Engineer: The target is a phage head-tail adapter protein, with this sequence: MMAFNLLKPTSNGENELGQEIFEYKQVAVFLGYMDMLDGSESTDKLANIADSTHVILTKDRTVNAEIEDKIEVNGKTYEVTYVDDPVNIGHHLEIYVKGAH

The binder is a nanobody that starts as: EVQLVESGGGVVQPGGSLRLSCAASGFTFSDYFMEWVRQAPGKGPEWVSSIDPGGDVTLYADSVKGRFTISRDNSKNTLYLQMNSLRPEDTALYYCARGLPGAIYIDGSGAEYSSQGTLVTVSS

This is the structural model for those sequences.
Amino acid sequence: MMAFNLLKPTSNGENELGQEIFEYKQVAVFLGYMDMLDGSESTDKLANIADSTHVILTKDRTVNAEIEDKIEVNGKTYEVTYVDDPVNIGHHLEIYVKGAH
Amino acid sequence: EVQLVESGGGVVQPGGSLRLSCAASGFTFSDYFMEWVRQAPGKGPEWVSSIDPGGDVTLYADSVKGRFTISRDNSKNTLYLQMNSLRPEDTALYYCARGLPGAIYIDGSGAEYSSQGTLVTVSS
């Protein structure tokens, strides 16, 4: 069981070229497990899952992770690529992420 | 019935310290994130700090980092807030709240607050 920091992008003005600058701020902490993807995952969720390196499993379905959010754990930051919330029998949320490093 | 009862508030000089307690009953205390929230006179609620069910993960608002320490004793169903280096702007009614079992939102979403709170006044 690991603690994950959910970070959401907040606009922080523009640079001198007019490009929007985003600052990520922590909005939540949730408990779960992280597993490394080995390439055998389903492709029914399109290319977003194919770009993922890890999946985070949490029983707390109130976690509002979305694509473009970041998740920090053990000093490493991951980008959310897809969120799977199995609607009929799901007792957990699956959050697909890719490692920036 | 969920009950949360705060204590430990009082009047203290700037730079002083107080320790708040929150006695919990009516639920399995060790299953939940717990929070402290404060409300200064004439202002809306402000999240102060949160702690996970095991007491291993702590979170603080920027305004209190390095000065306040949240802790819990699951054997006594009690939540604590140690407040050091108190400032006049820390003057508020402090509430404890029961968070969610597996998560906490820093804006206080999903939490259940006590109705009474304990008053902390920081003045010379």

Where is the site?

Analyst: It spans target strand residues Ala3 and Gln26 through Leu31, plus loop residues Asp60, Thr62, Val63 and Asn64. Numbering is sequential along each chain, with no antibody scheme. Every structure and outcome here is predicted, and none is measured.

Engineer: The first round mutates the binder's tyrosine 105 to alanine. Which binds more tightly, the variant or the start?

Analyst: The start is predicted to, so it remains the working design. Neither can be placed reliably on the target, so contacts cannot explain the difference.

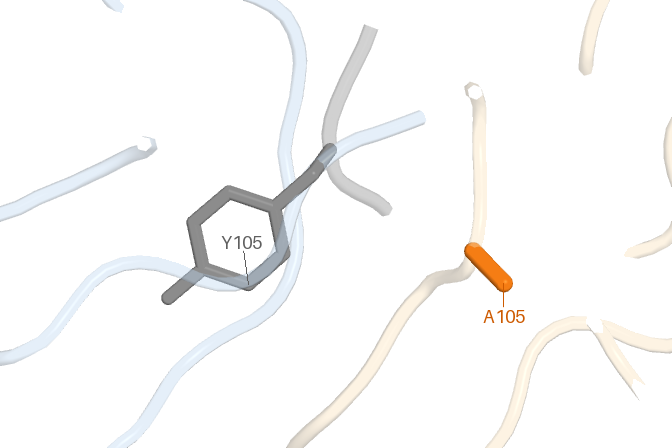
Tyrosine 105 to alanine, with the old binder laid onto the new pose, the old side chain gray and the new orange; target residues, blue in close-ups, are too distant to appear. These views use one predicted model apiece and draw its polar contacts as dashes; only those that persist from model to model count as bonds in the text.

Engineer: Could isoleucine 106 to serine cost the binder some grip?

Analyst: Yes, the predicted grip loosens. A branched hydrocarbon gives way to a small polar group, but with both poses uncertain, I cannot name a lost contact.

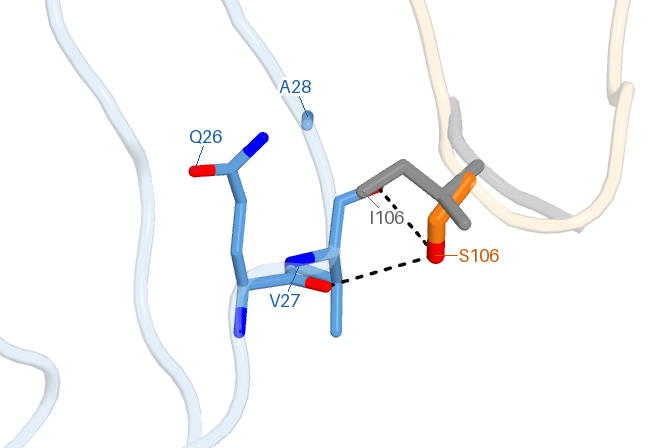
Isoleucine 106 to serine, with target Gln26, Val27 and Ala28.

Engineer: Would isoleucine 106 to histidine strengthen binding?

Analyst: No, it is expected to weaken it, again without a dependable pose. Serine and histidine differ in size but are both polar, so this position may prefer a hydrophobic side chain.

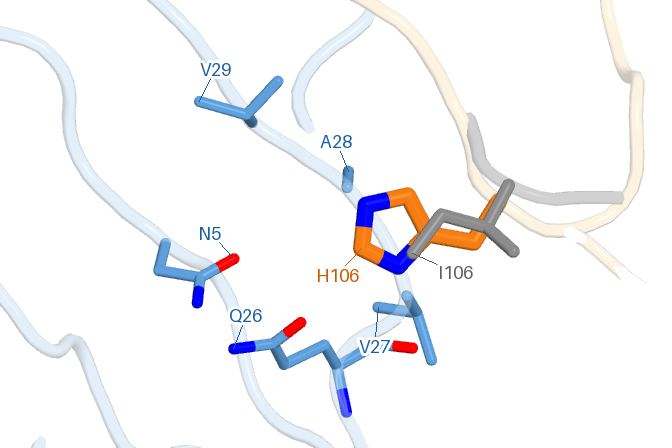
Isoleucine 106 to histidine, near target Asn5 and Gln26 through Val29.

Engineer: Predict how tyrosine 105 to arginine affects complex formation.

Analyst: Complex formation is predicted to be disfavored. An aromatic ring becomes a flexible, positively charged chain, though where either sits is unresolved.

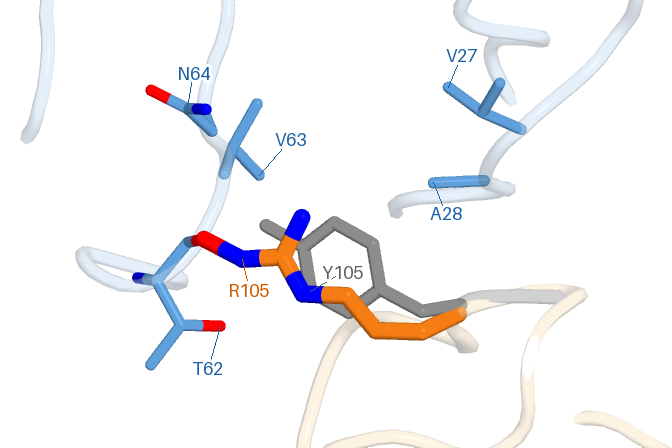
Tyrosine 105 to arginine, with target Val27, Ala28 and Thr62 through Asn64.

Engineer: Compare leucine 59 to tyrosine with the working design. Which binds more tightly?

Analyst: The working design does, by prediction, so Leu59 stays. Tyrosine adds bulk and a hydroxyl, but there is no trustworthy geometry to show whether either is the problem.

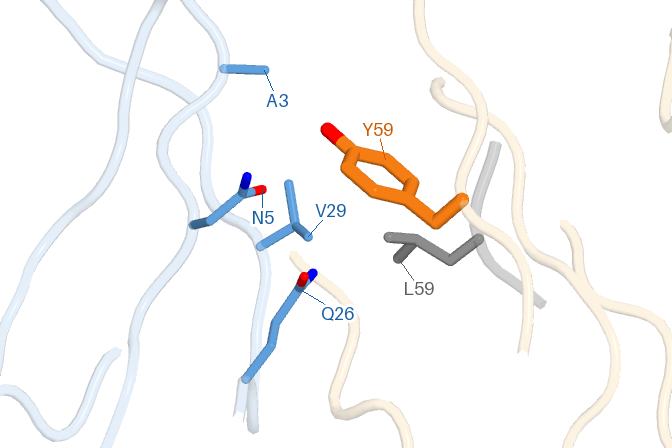
Leucine 59 to tyrosine, among target Ala3, Asn5, Gln26 and Val29.

Engineer: Could tyrosine 105 to leucine loosen the grip?

Analyst: No, the computed grip stays about as before, and Tyr105 is kept. The pose remains uncertain. Leucine may preserve hydrophobic bulk that alanine and arginine do not, which seems enough in this background.

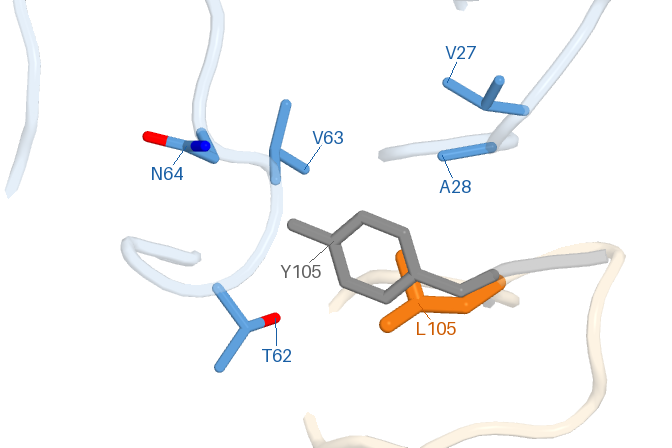
Tyrosine 105 to leucine, beside target Val27, Ala28 and Thr62 through Asn64.

Engineer: Would isoleucine 106 to leucine strengthen the binder's hold?

Analyst: Yes, it strengthens predicted binding, and this becomes the working design. A credible pose now appears, with Leu106 resting against target Gln26 and Val27 and forming a backbone-to-backbone hydrogen bond with Val27. Leucine stays hydrophobic but branches farther from the main chain, which may let it fit more easily against the target strand.

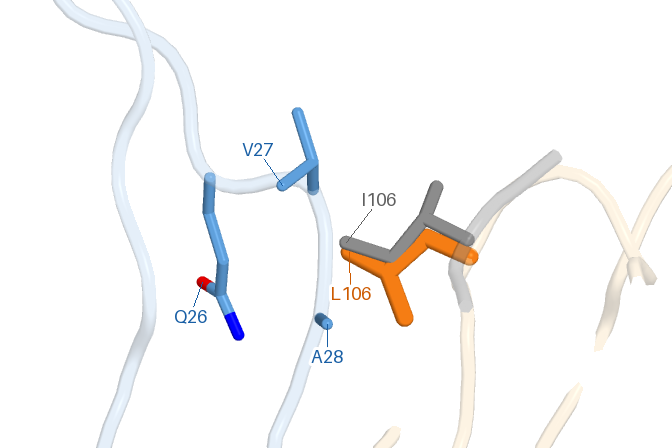
Isoleucine 106 to leucine, with target Gln26, Val27 and Ala28.

Engineer: What does leucine 100 to tyrosine do to complex formation?

Analyst: It is predicted to favor it, and the mutation carries forward. Leu100 only grazes target Asp60 and Thr62, whereas Tyr100 packs against Thr62. The broad ring probably offers that loop more surface. The gain comes even though binder Ile104 loses its packing against target Val29.

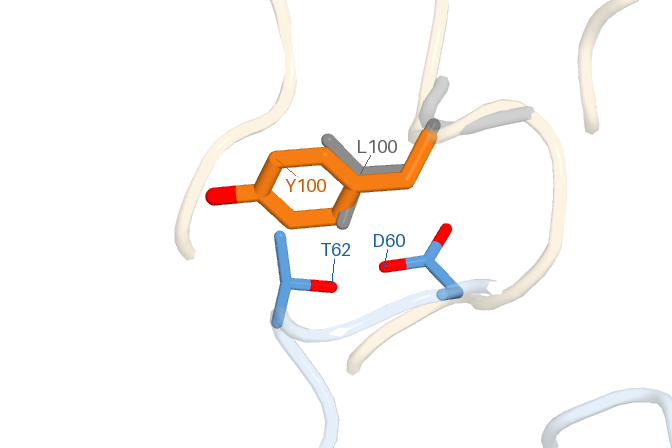
Leucine 100 to tyrosine, beside target Asp60 and Thr62.

Engineer: Set isoleucine 104 to valine against the working design. Which holds more tightly?

Analyst: The valine variant is predicted to, and it takes over. Both residues make the same backbone hydrogen bond with target Val29, so the contacts do not explain the gain. Valine keeps the beta branching that suits a strand while being one carbon smaller.

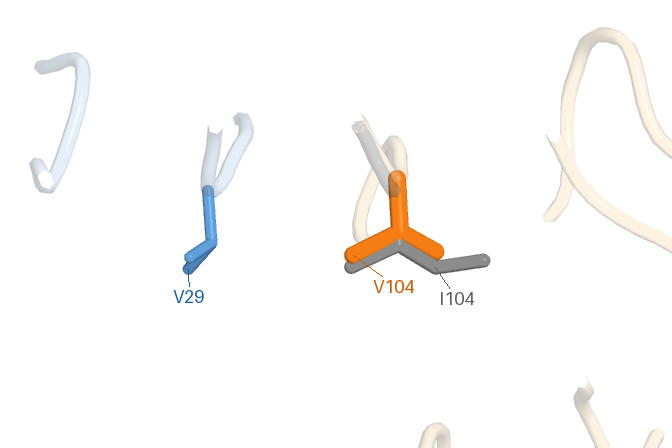
Isoleucine 104 to valine, with target Val29.

Engineer: Could tyrosine 105 to glutamate cost some grip?

Analyst: Yes, the modelled grip loosens greatly. In the working design, Tyr105 lies against target Ala28 and Asn64 and hydrogen bonds to the backbone of Thr62 and Asn64. With glutamate, the binder has no reliable placement. A carboxylate offers neither a ring nor a hydrogen bond donor, and its charge is probably costly to bury.

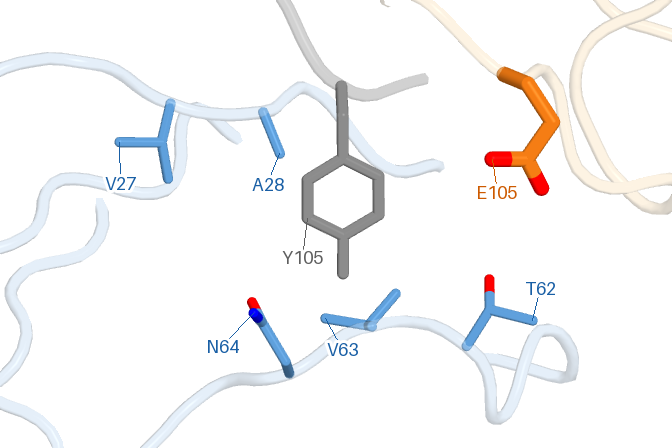
Tyrosine 105 to glutamate, laid onto the earlier design's pose, with target Val27, Ala28 and Thr62 through Asn64.

Engineer: Would leucine 106 to proline strengthen binding?

Analyst: No, predicted binding is far weaker, and the pose becomes uncertain. Leu106 supplies packing against target Gln26 and Val27 along with its backbone bond to Val27. Proline lacks an amide hydrogen and restricts the main chain, so it likely disrupts that strand pairing.

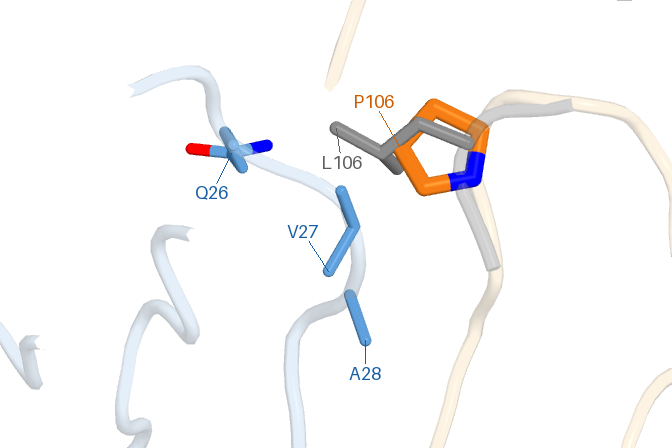
Leucine 106 to proline, with target Gln26, Val27 and Ala28.

Engineer: Predict the effect of alanine 103 to valine on complex formation.

Analyst: Complex formation is expected to be favored, and Val103 joins the working design. Alanine contacts only target Phe30, while valine keeps that contact and also reaches Asp60, Thr62 and Val63. Its extra methyl groups appear to fill space between the target's strand and loop.

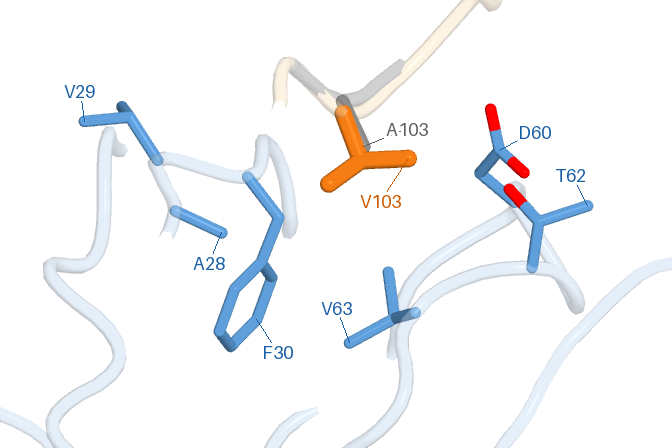
Alanine 103 to valine, among target Ala28 through Phe30, Asp60, Thr62 and Val63.

Engineer: This round repeats tyrosine 105 to alanine, now in the current working design. Which version binds more tightly?

Analyst: The tyrosine version, by a wide predicted margin. Alanine merely brushes target Val27 and Ala28, giving up the ring's packing and the hydrogen bonds to the Thr62 and Asn64 backbone. A methyl group seems too short to span strand and loop.

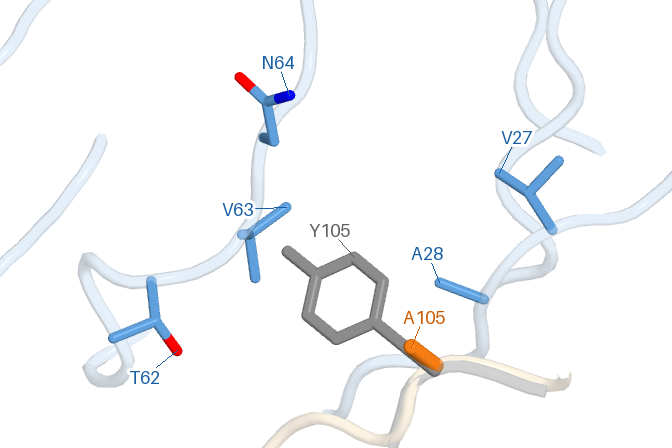
Tyrosine 105 to alanine, with target Val27, Ala28 and Thr62 through Asn64.

Engineer: Could phenylalanine 33 to methionine weaken the hold?

Analyst: Yes, the computed hold weakens sharply. Both side chains pack against target Leu31, and binder Asp52 even gains a contact with it, so the contacts alone do not account for the loss. A rigid, flat ring may support that leucine better than a flexible chain.

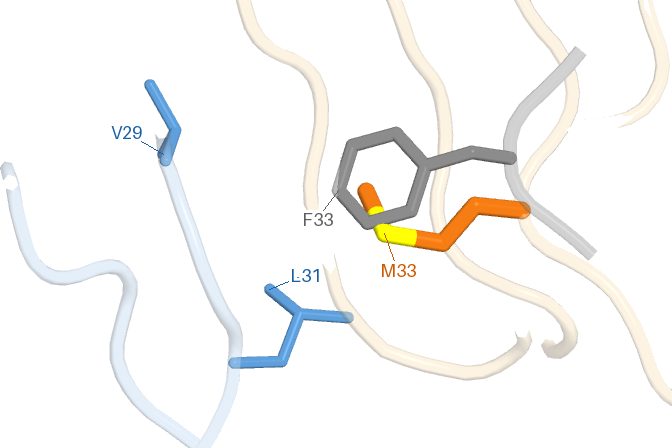
Phenylalanine 33 to methionine, near target Val29 and Leu31.

Engineer: Would proline 101 to arginine tighten the grip?

Analyst: No, predicted binding stays roughly where it is, and Pro101 remains. Proline lightly touches target Leu31 and Asp60, while arginine makes a backbone hydrogen bond to Asp60. Despite their opposite charges, no salt bridge appears, and the new bond may only offset the loss of proline's rigidity.

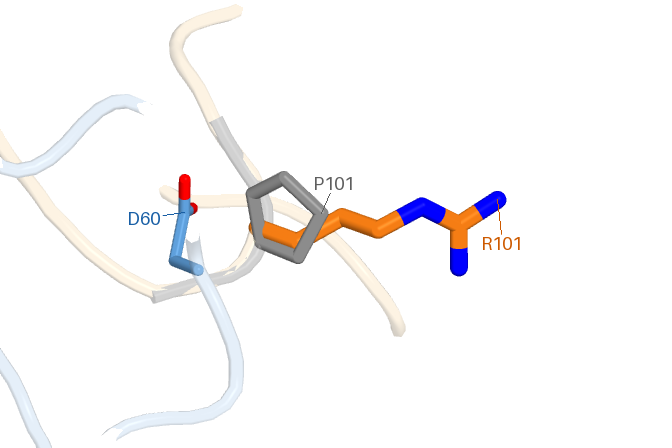
Proline 101 to arginine, beside target Asp60.

Engineer: How does phenylalanine 33 to leucine affect complex formation?

Analyst: It is predicted to be strongly disfavored. Leucine hardly reaches target Leu31, where phenylalanine packs. Elsewhere, binder Leu106 gains contact with target Ala28, while binder Tyr105 loses its packing against target Asn64. Together with methionine, this suggests that hydrophobicity alone is insufficient at position 33.

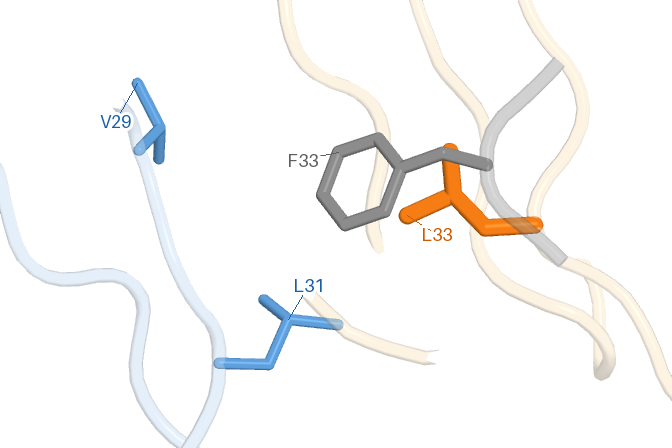
Phenylalanine 33 to leucine, near target Val29 and Leu31.

Engineer: Compare tyrosine 105 to tryptophan with the working design. Which binds more tightly?

Analyst: The working design is predicted to. Tryptophan touches more of the target, covering Leu6, Val27, Ala28 and Thr62 through Asn64, and binder Val104 gains packing against target Val29. However, tyrosine's hydrogen bonds to the loop backbone disappear, and the added surface apparently does not repay them.

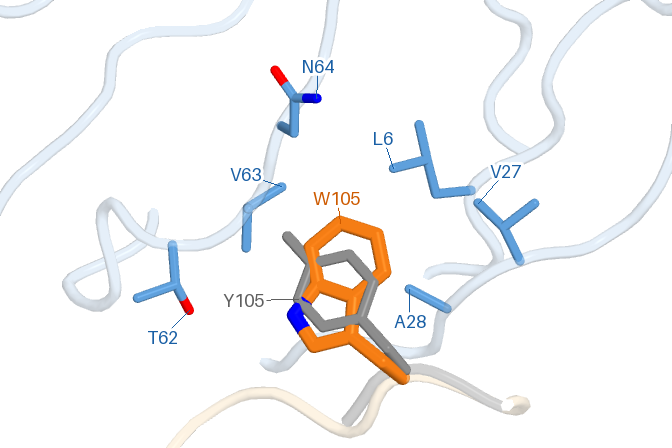
Tyrosine 105 to tryptophan, among target Leu6, Val27, Ala28 and Thr62 through Asn64.

Engineer: Which design comes out best overall?

Analyst: The one combining isoleucine 106 to leucine, leucine 100 to tyrosine, isoleucine 104 to valine and alanine 103 to valine. It is predicted to bind far better than the start, with moderate confidence in its interface.

Its sequence is: EVQLVESGGGVVQPGGSLRLSCAASGFTFSDYFMEWVRQAPGKGPEWVSSIDPGGDVTLYADSVKGRFTISRDNSKNTLYLQMNSLRPEDTALYYCARGYPGVVYLDGSGAEYSSQGTLVTVSS

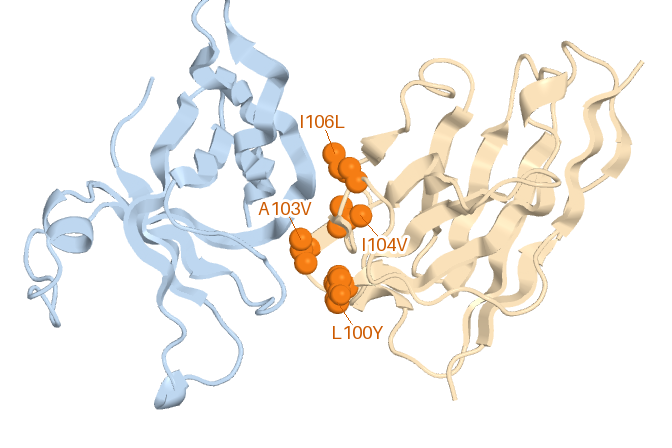
The whole final complex, with the target pale blue, the binder pale orange and side chains that differ from the start as orange spheres.

Engineer: What does this target want from a binder?

Analyst: The predictions favor a binder loop that pairs with the target strand, backbone to backbone: binder Gly102 with target Leu31, Val104 with Val29, and Leu106 with Val27. Gly102 also hydrogen bonds to target Asp60.

Along that stretch, they favor closely fitted hydrophobic side chains, with valine at 103 between the target's strand and loop, valine at 104 and leucine at 106. Aromatic residues suit the surrounding positions: tyrosine at 100 against target Thr62, phenylalanine at 33 against target Leu31, and tyrosine at 105, which both packs and bonds to the target loop's backbone. Binder Val57 and Leu59 add contacts with target Ala3 and Val29, respectively.

The predictions disfavor polar residues or proline at 106, methionine or leucine at 33, and tyrosine at 59. At 105 they disfavor tiny, charged or oversized side chains, while leucine's tie there comes only from the starting background, where the pose is uncertain. Added contact seems to help most when the existing hydrogen bonds survive.